# A helical minibinder against 3-dehydroquinate dehydratase

The binder covers a patch of 3-dehydroquinate dehydratase made of the enzyme's N-terminus, the end of a helix, and the loop and strand that follow that helix. Small side chains and accessible backbone make up much of this surface. The 86-residue binder meets it with its second and third helices.

Target sequence: MTKTVYVLNGPNLNLLGTREPQVYGSQTLADVEQLCTAACARHGLALVFRQSNHEGALVDWIHEASRLHAAGQLAGVVLNAAAYTHTSVALLDAVKGTGVPVVELHISNVHARESFRHHSYLAGAARAVMCGFGVQGYALAIDGLAQW

Starting binder: SLLDEMKKMMEGLKQIYKSASPEDKEVIKNAMKAALSLMKRMMKLEREGGSDEEKEATFEQFRAIMRNVLVYLQAKKKEDDDDDSD

Predicted starting complex, target first:
């Protein structure tokens, strides 16, 4: 059964590469998509790559992925929820309620940053948490979930 | 038909496979395995009267597999050309 990876990116990630390069580096979200595309190609996986500043859009995309999951067609979700990681009960409930397998992803090591970034609403429902590998973390997450 | 389009794309990928490097052949082989699975699913849907929605979803997965491998191959070609030009 051919499977799909959803890579979902939360608020402000459309600005990646232009703001705070000392924190996130200079690679853009388009560069991230190319990394994800190459990783999916290595594993014969389809890719859905999306970004939104809107919490509800991310919730809806998790529901969309859940329909593929029920059909045995989902490899997993790589979710970089950005700020919503630290605030969103809605995303937590979407992940728990649908049972989609999620890698929670952060480009930076959030535990080395402000204390309000240390708590994740998603971590308890995610199958894995990965942070601090820069943009290569996206490709590593896909390599990892391809084994699930 | 969608299946006829899938067959044309697969034949194109097979031609690329024949001349690909050993590294690229492995990536193309994974893409061909996934694409063949989707073609078998499409044949089943046509035989058993599957819905238009199921057929379109299957075709979109096929296109995504083909796009991923072609983007990978184009990126490899650009990387190799840049090295040669240095």
């Amino acid at each position: 059964m051919t499977k799909t990876v959803y890579v979902l990116n939360g608020p402000n990630l459309n600005l990646l590469g232009t703001r705070e390069p000392q924190v996130y580096g200079s690679q853009t979200l388009a560069d991230v998509e190319q990394l994800c595309t190459a990783a999916c190609a290595r594993h014969g996986l389809a890719l859905v790559f999306r970004q939104s500043n809107h919490e509800g859009a991310l919730v809806d995309w998790i529901h969309e992925a859940s329909r593929l999951h029920a059909a045995g067609q989902l490899a997993g979700v790589v979710l970089n929820a950005a700020a919503y990681t630290h605030t969103s009960v809605a995303l937590l409930d979407a992940v728990k309620g649908t049972g989609v397998p999620v890698v929670e992803l952060h480009i930076s090591n959030v535990h080395a940053r402000e204390s309000f970034r240390h708590h994740s609403y998603l971590a308890g429902a995610a199958r894995a948490v990965m942070c601090g590998f820069g943009v290569q973390g996206y490709a590593l997450a896909i390599d990892g979930l391809a084994q699930w | 038909s969608l299946l006829d389009e899938m067959k044309k794309m697969m034949e194109g990928l097979k031609q690329i496979y024949k001349s690909a490097s050993p590294e690229d052949k492995e990536v193309i082989k994974n893409a061909m395995k996934a694409a063949l699975s989707l073609m078998k699913r499409m044949m089943k849907l046509e035989r058993e009267g599957g819905s238009d929605e199921e057929k379109e979803a299957t075709f979109e997965q096929f296109r995504a597999i083909m796009r991923n491998v072609l983007v990978y191959l184009q990126a490899k070609k650009k990387e190799d050309d840049d090295d040669d030009s240095d």

All structures and outcomes here come from comparing computer predictions, not from measurements. Each candidate carries one or more replacements in the binder and is compared with the reference, the best design so far, beginning with the starting binder.

## L38V/Q61H/N68S

How does the starting binder respond to L38V/Q61H/N68S?

Result: Computed binding goes down, and the candidate cannot be placed reliably. In the reference, binder L38 rests against target T2, and binder Q61 hydrogen-bonds to target T4 and Q73. Binder N68 lies against target T37 and A41 while bonding to the L45 backbone. Shorter or differently shaped side chains may miss these partners.

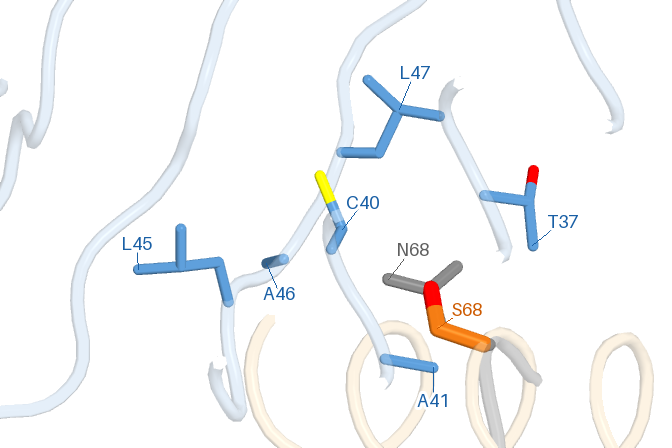
N68S laid onto the earlier pose near target T37, A41 and L45, with the old side chain gray, the new one orange and target residues blue. These views use one predicted model apiece and draw its polar contacts as dashes; the description keeps to bonds found in a majority of the models.

## L2K/N30D/A57S

What does L2K/N30D/A57S do?

Result: Computed binding drops sharply, with no dependable pose. Of these binder residues, only N30 has a steady contact, a hydrogen bond to the backbone of target R42. Aspartate lacks asparagine's donor group and might lose that bond, though the other replacements could also matter.

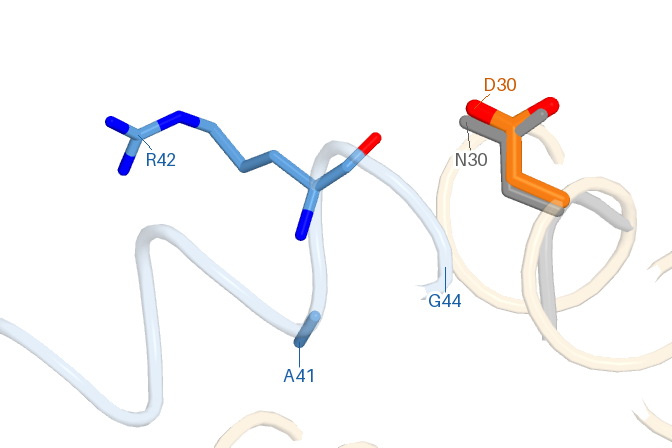
N30D laid onto the earlier pose beside target A41, R42 and G44.

## R67H

What happens with R67H alone?

Result: Computed binding goes down. Binder R67 only grazes target L47, and the histidine candidate has no reliable placement. So faint a contact does not explain the loss.

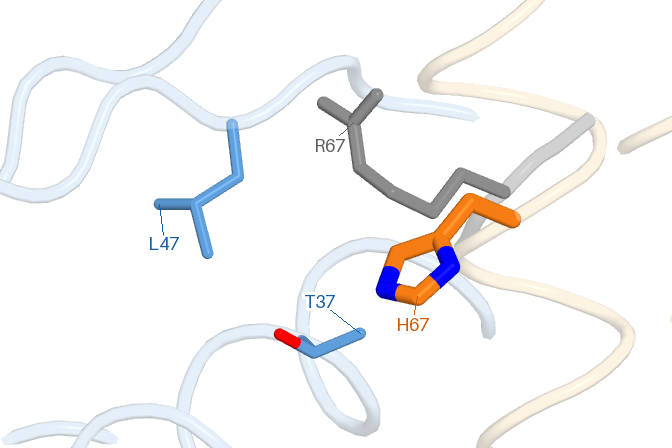
R67H near target T37 and L47.

## R41K/I65Y/A75E

How does R41K/I65Y/A75E fare?

Result: Computed binding falls steeply, and the pose is uncertain. Binder R41 and A75 just brush the target, whereas binder I65 nestles against target T2, L45 and A46. A tyrosine ring may be too bulky there, but it is not tested alone.

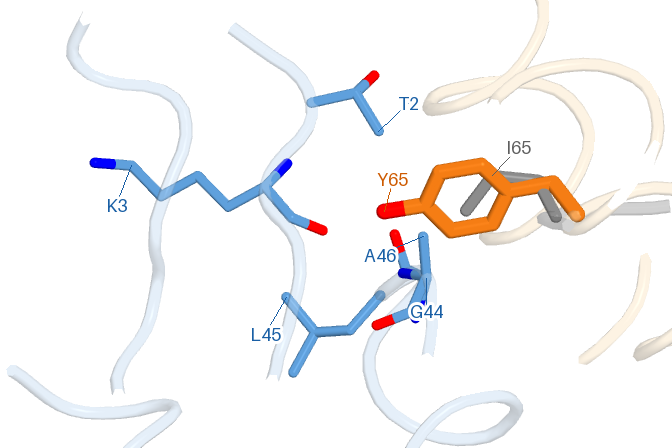
I65Y laid onto the earlier pose among target T2, L45 and A46.

## S37D/R67H/A75Q

What comes of S37D/R67H/A75Q?

Result: Computed binding goes up greatly, and this candidate becomes the reference. Binder S37 hardly reaches target M1 and T2, but D37 sits against M1 and hydrogen-bonds to both the backbone and side chain of T2. Binder H67 and Q75 only skim target T37 and Q34, respectively. The carboxylate, well suited to accepting bonds from backbone NH and hydroxyl groups, is the likeliest contributor, though it is not isolated.

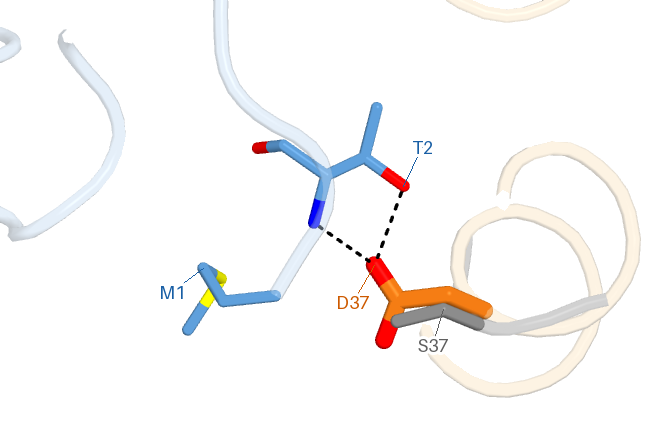
S37D beside target M1 and T2.

## N30I/D37S/M42Q

Where does N30I/D37S/M42Q leave the new reference?

Result: Computed binding declines. Binder I30 cannot make asparagine's bond to the target R42 backbone and merely brushes that stretch. Returning to serine at binder position 37 gives up the bonds to target T2, while binder position 42 has no steady contact either way. Both polar losses plausibly contribute.

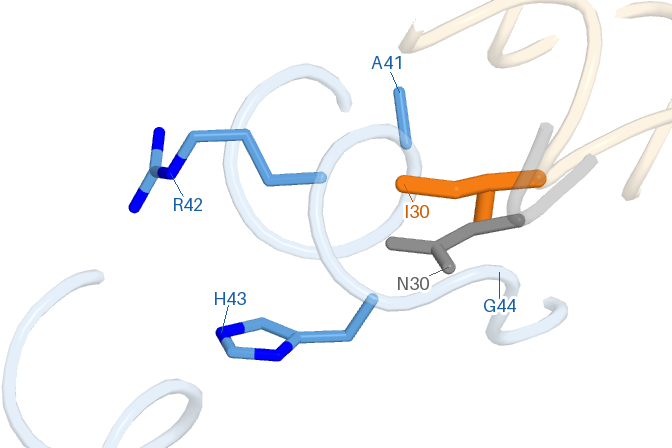
N30I beside target A41, R42, H43 and G44.

## D37E/N68Y/Y72Q

What is the effect of D37E/N68Y/Y72Q?

Result: Computed binding goes far down, and the binder adopts a different pose. Binder E37 touches target T2 and A46 without the old hydrogen bonds. Binder Y68 loses the bond to the target L45 backbone and lies over target A38, A41 and R42. It thus occupies some of the surface that binder Y72 covers in the reference, while Q72 makes no steady contact.

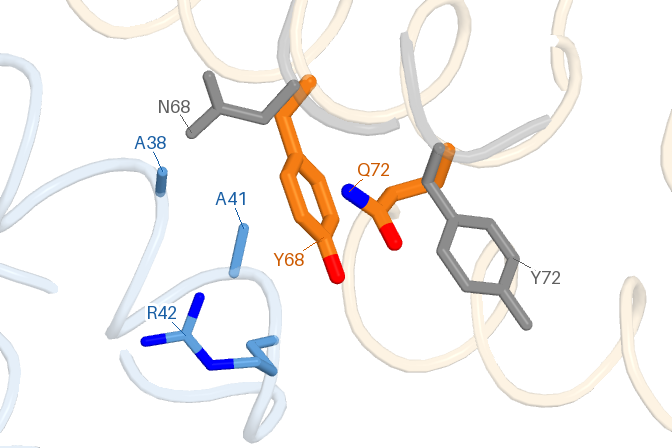
N68Y and Y72Q near target A38, A41 and R42, with the old binder laid onto the new pose.

## N68Q

How does N68Q behave by itself?

Result: Computed binding drops heavily, and no trustworthy pose emerges. Glutamine keeps the amide but adds one carbon. This suggests that binder N68 has just the reach to bond to the target L45 backbone while fitting against target T37 and A41.

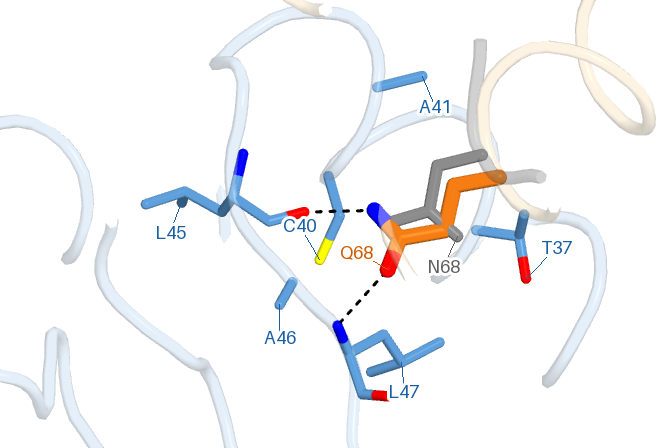
N68Q near target T37, A41 and L45.

## I65V

What does trimming a side chain with I65V do?

Result: Computed binding holds about level, and the reference stays. Binder V65 keeps the contact with target A46 but loses isoleucine's contacts with target T2 and L45, which appear dispensable.

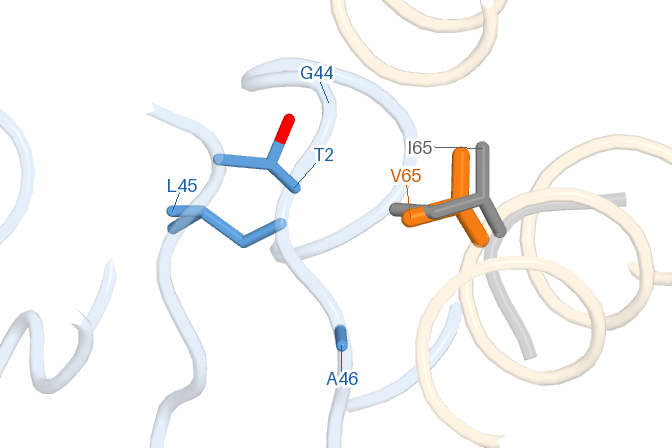
I65V among target T2, G44, L45 and A46.

## L38E/Q61K/N68Q

What follows from L38E/Q61K/N68Q?

Result: Computed binding falls a long way, leaving the placement uncertain. Charged side chains replace binder L38, against target T2, and binder Q61, bonded to target T4. N68Q causes a large drop by itself, so little can be concluded about the charges.

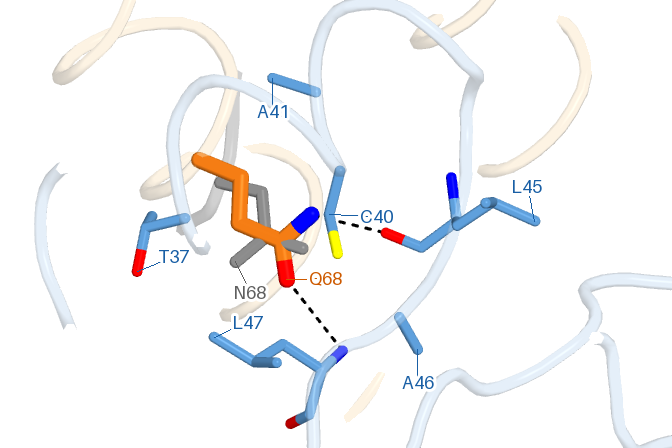
N68Q near target T37, A41 and L45.

## M32L/A57L/S85N

How does M32L/A57L/S85N compare?

Result: Computed binding rises strongly, and all three replacements carry forward in a new reference. Binder positions 32 and 85 make no steady contact before or after, while binder L57 now grazes target L68 and Q73. Nearby, binder R41 settles against target Q73, and binder Q61 switches its hydrogen bond from target T4 to Q73. A better fit at this edge, or steadier helices, may be responsible, but no single replacement can be credited.

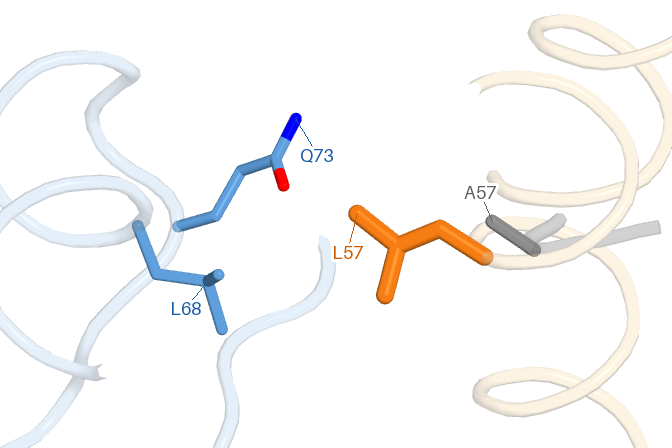
A57L near target L68 and Q73.

## A34S/R41Y/A64V

What happens on introducing A34S/R41Y/A64V?

Result: Computed binding goes down sharply, without a dependable pose. Binder A34 sits against target T2 and bonds to it through its own backbone. Binder R41 and A64 contact target Q73 and A46, respectively. Added bulk at either alanine could hinder close approach, as could the ring replacing arginine.

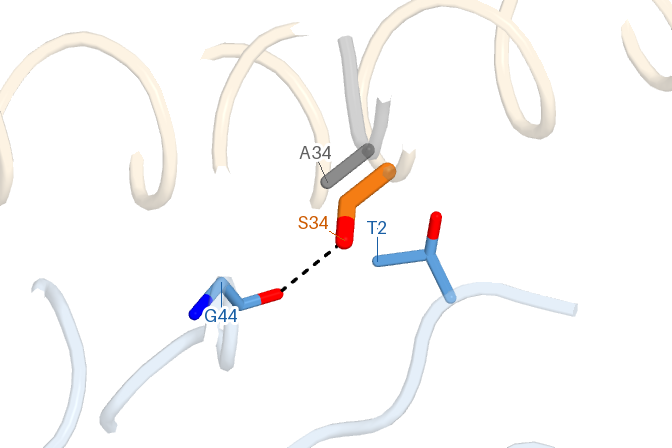
A34S beside target T2 and G44.

## V69G

What does V69G change?

Result: Computed binding suffers a large drop. Valine and glycine both make only marginal contact with target A41, so the contacts offer no explanation. Glycine may weaken the binder's third helix, right beside N68.

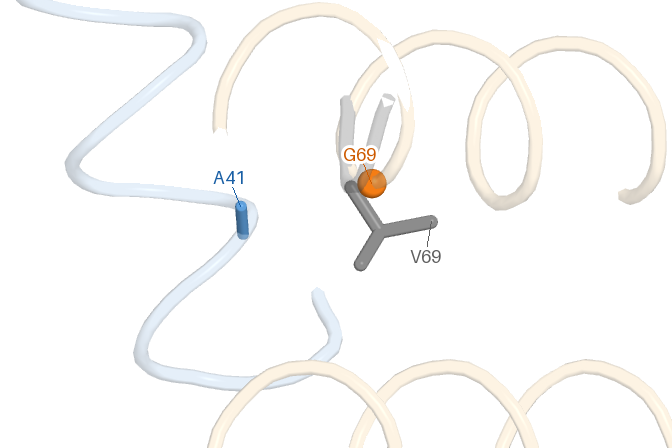
V69G near target A41.

## D37H/Q61E/V71L

How does the reference take D37H/Q61E/V71L?

Result: Computed binding falls steeply, and the candidate has no reliable position. The replacements remove the binder carboxylate bonded to target T2, charge the residue bonded to target Q73, and enlarge the one against target T37. Any of these could disturb the fit.

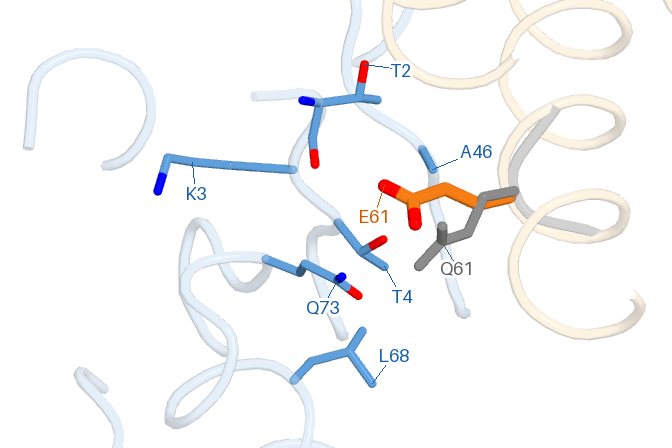
Q61E laid onto the earlier pose near target T4, A46 and Q73.

## D37E/R41Q/L57M

What is the outcome of D37E/R41Q/L57M?

Result: Computed binding goes far down. Binder E37 keeps the bonds to target T2 and adds one to the M1 backbone, and binder Q61 regains its bond to target T4. However, binder Q41 only brushes target M1 and Q73, and binder M57 grazes target L68 alone. Looser contact around Q73 may outweigh the added bonds.

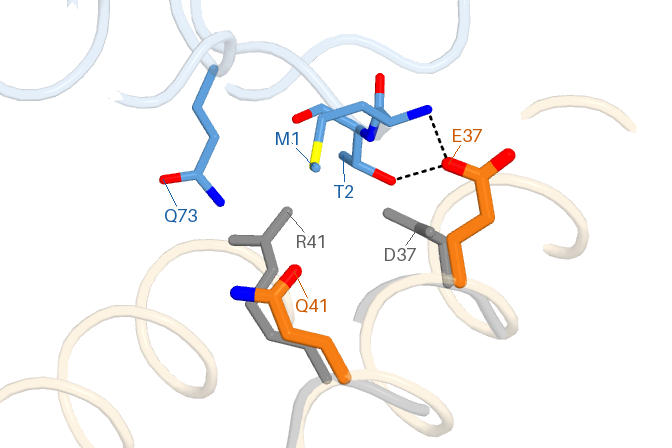
D37E and R41Q near target M1, T2 and Q73.

## N30I/A34T/D37A

Where does N30I/A34T/D37A lead?

Result: Computed binding drops greatly, and the pose is unresolved. Binder I30 and A37 lack the groups that bond to target R42 and T2, and binder T34 brings a branched side chain close to T2. Lost bonds and crowding are both plausible causes.

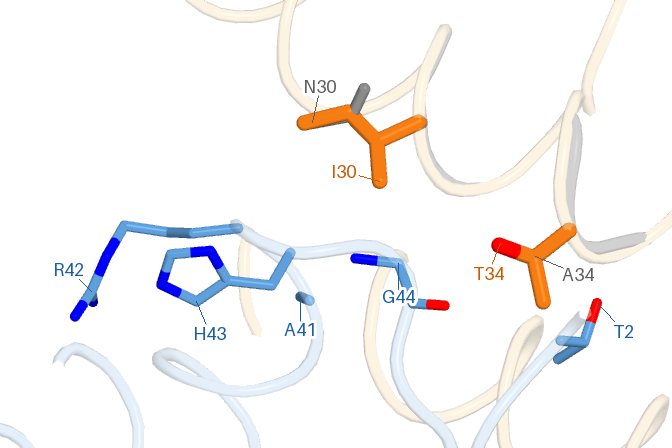
N30I and A34T laid onto the earlier pose near target T2, R42 and G44.

## N30H

What does N30H do on its own?

Result: Computed binding goes down by a wide margin. Binder H30 retains the bond to the target R42 backbone and adds contact with target H43, so the contacts do not account for the loss. The position may need asparagine's compact shape as well as its bond.

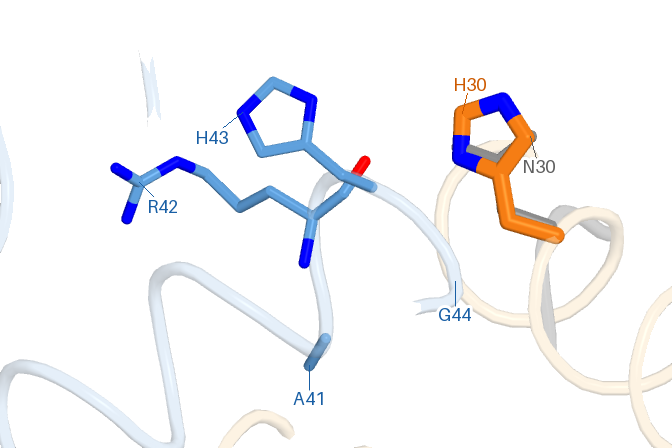
N30H beside target R42 and H43.

## A64S

What does adding a hydroxyl with A64S do?

Result: Computed binding goes up, making this candidate the reference. Binder S64 keeps alanine's contact with target A46 and gains a hydrogen bond to the backbone of target L47. Serine seems small enough to preserve the fit while pairing with an available backbone group on the strand.

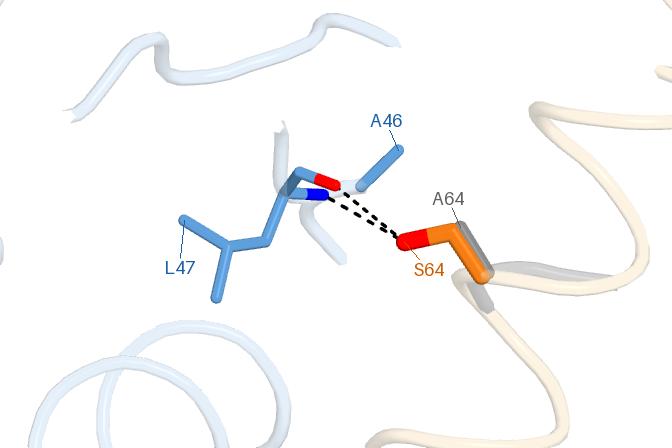
A64S beside target A46 and L47.

## I65V with S64 in place

How does I65V fare next to the new serine?

Result: Computed binding is essentially unchanged, so the reference keeps isoleucine. Binder V65 again retains target A46 while losing T2 and L45, and binder A34 gains contact with target G44. Either branched hydrophobic residue appears to serve.

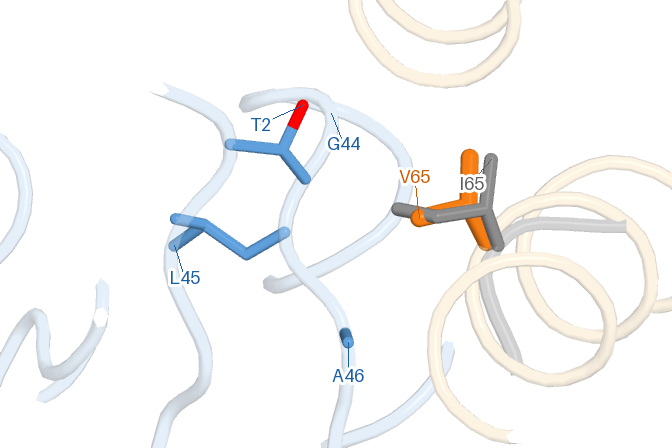
I65V among target T2, G44, L45 and A46.

## The overall best design

The best design carries M32L/S37D/A57L/A64S/R67H/A75Q/S85N. Its computed binding is far above that of the starting binder, and its interface is predicted with confidence.

Final binder: SLLDEMKKMMEGLKQIYKSASPEDKEVIKNALKAALDLMKRMMKLEREGGSDEEKELTFEQFRSIMHNVLVYLQQKKKEDDDDDND

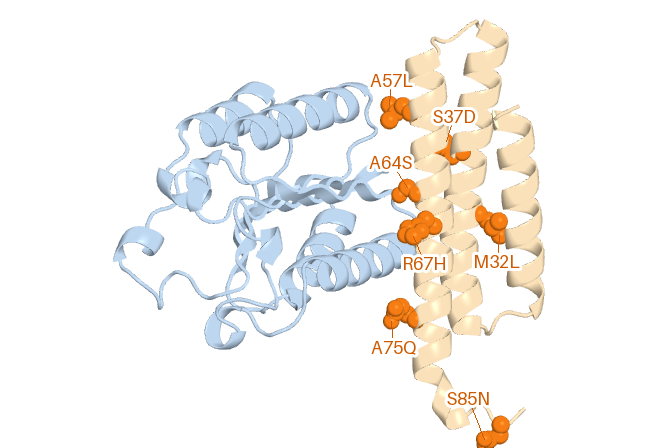
The final complex, with the target pale blue, the binder pale orange and side chains that differ from the start as orange spheres.

## What this target wants from a binder

The predictions favor short polar side chains that reach the target's backbone: binder N30 to target R42, D37 to T2, S64 to L47 and N68 to L45. Single replacements support this at positions 30, 64 and 68, while the case for D37 rests on combined changes.

Around those bonds, the favored design sets binder A34 and L38 against target T2, and binder V27, V71 and Y72 along the target helix. Binder position 65 accepts isoleucine or valine over target A46. Binder R41, L57 and Q61 gather around target Q73, though their separate contributions are unknown.

The predictions argue against histidine at binder position 30, glutamine at 68 and glycine at 69. More tentatively, they disfavor bulky side chains at binder positions 34, 64 and 65. An extra contact or hydrogen bond is no guarantee of better computed binding, and on this surface the length and shape of the side chain appear to matter just as much.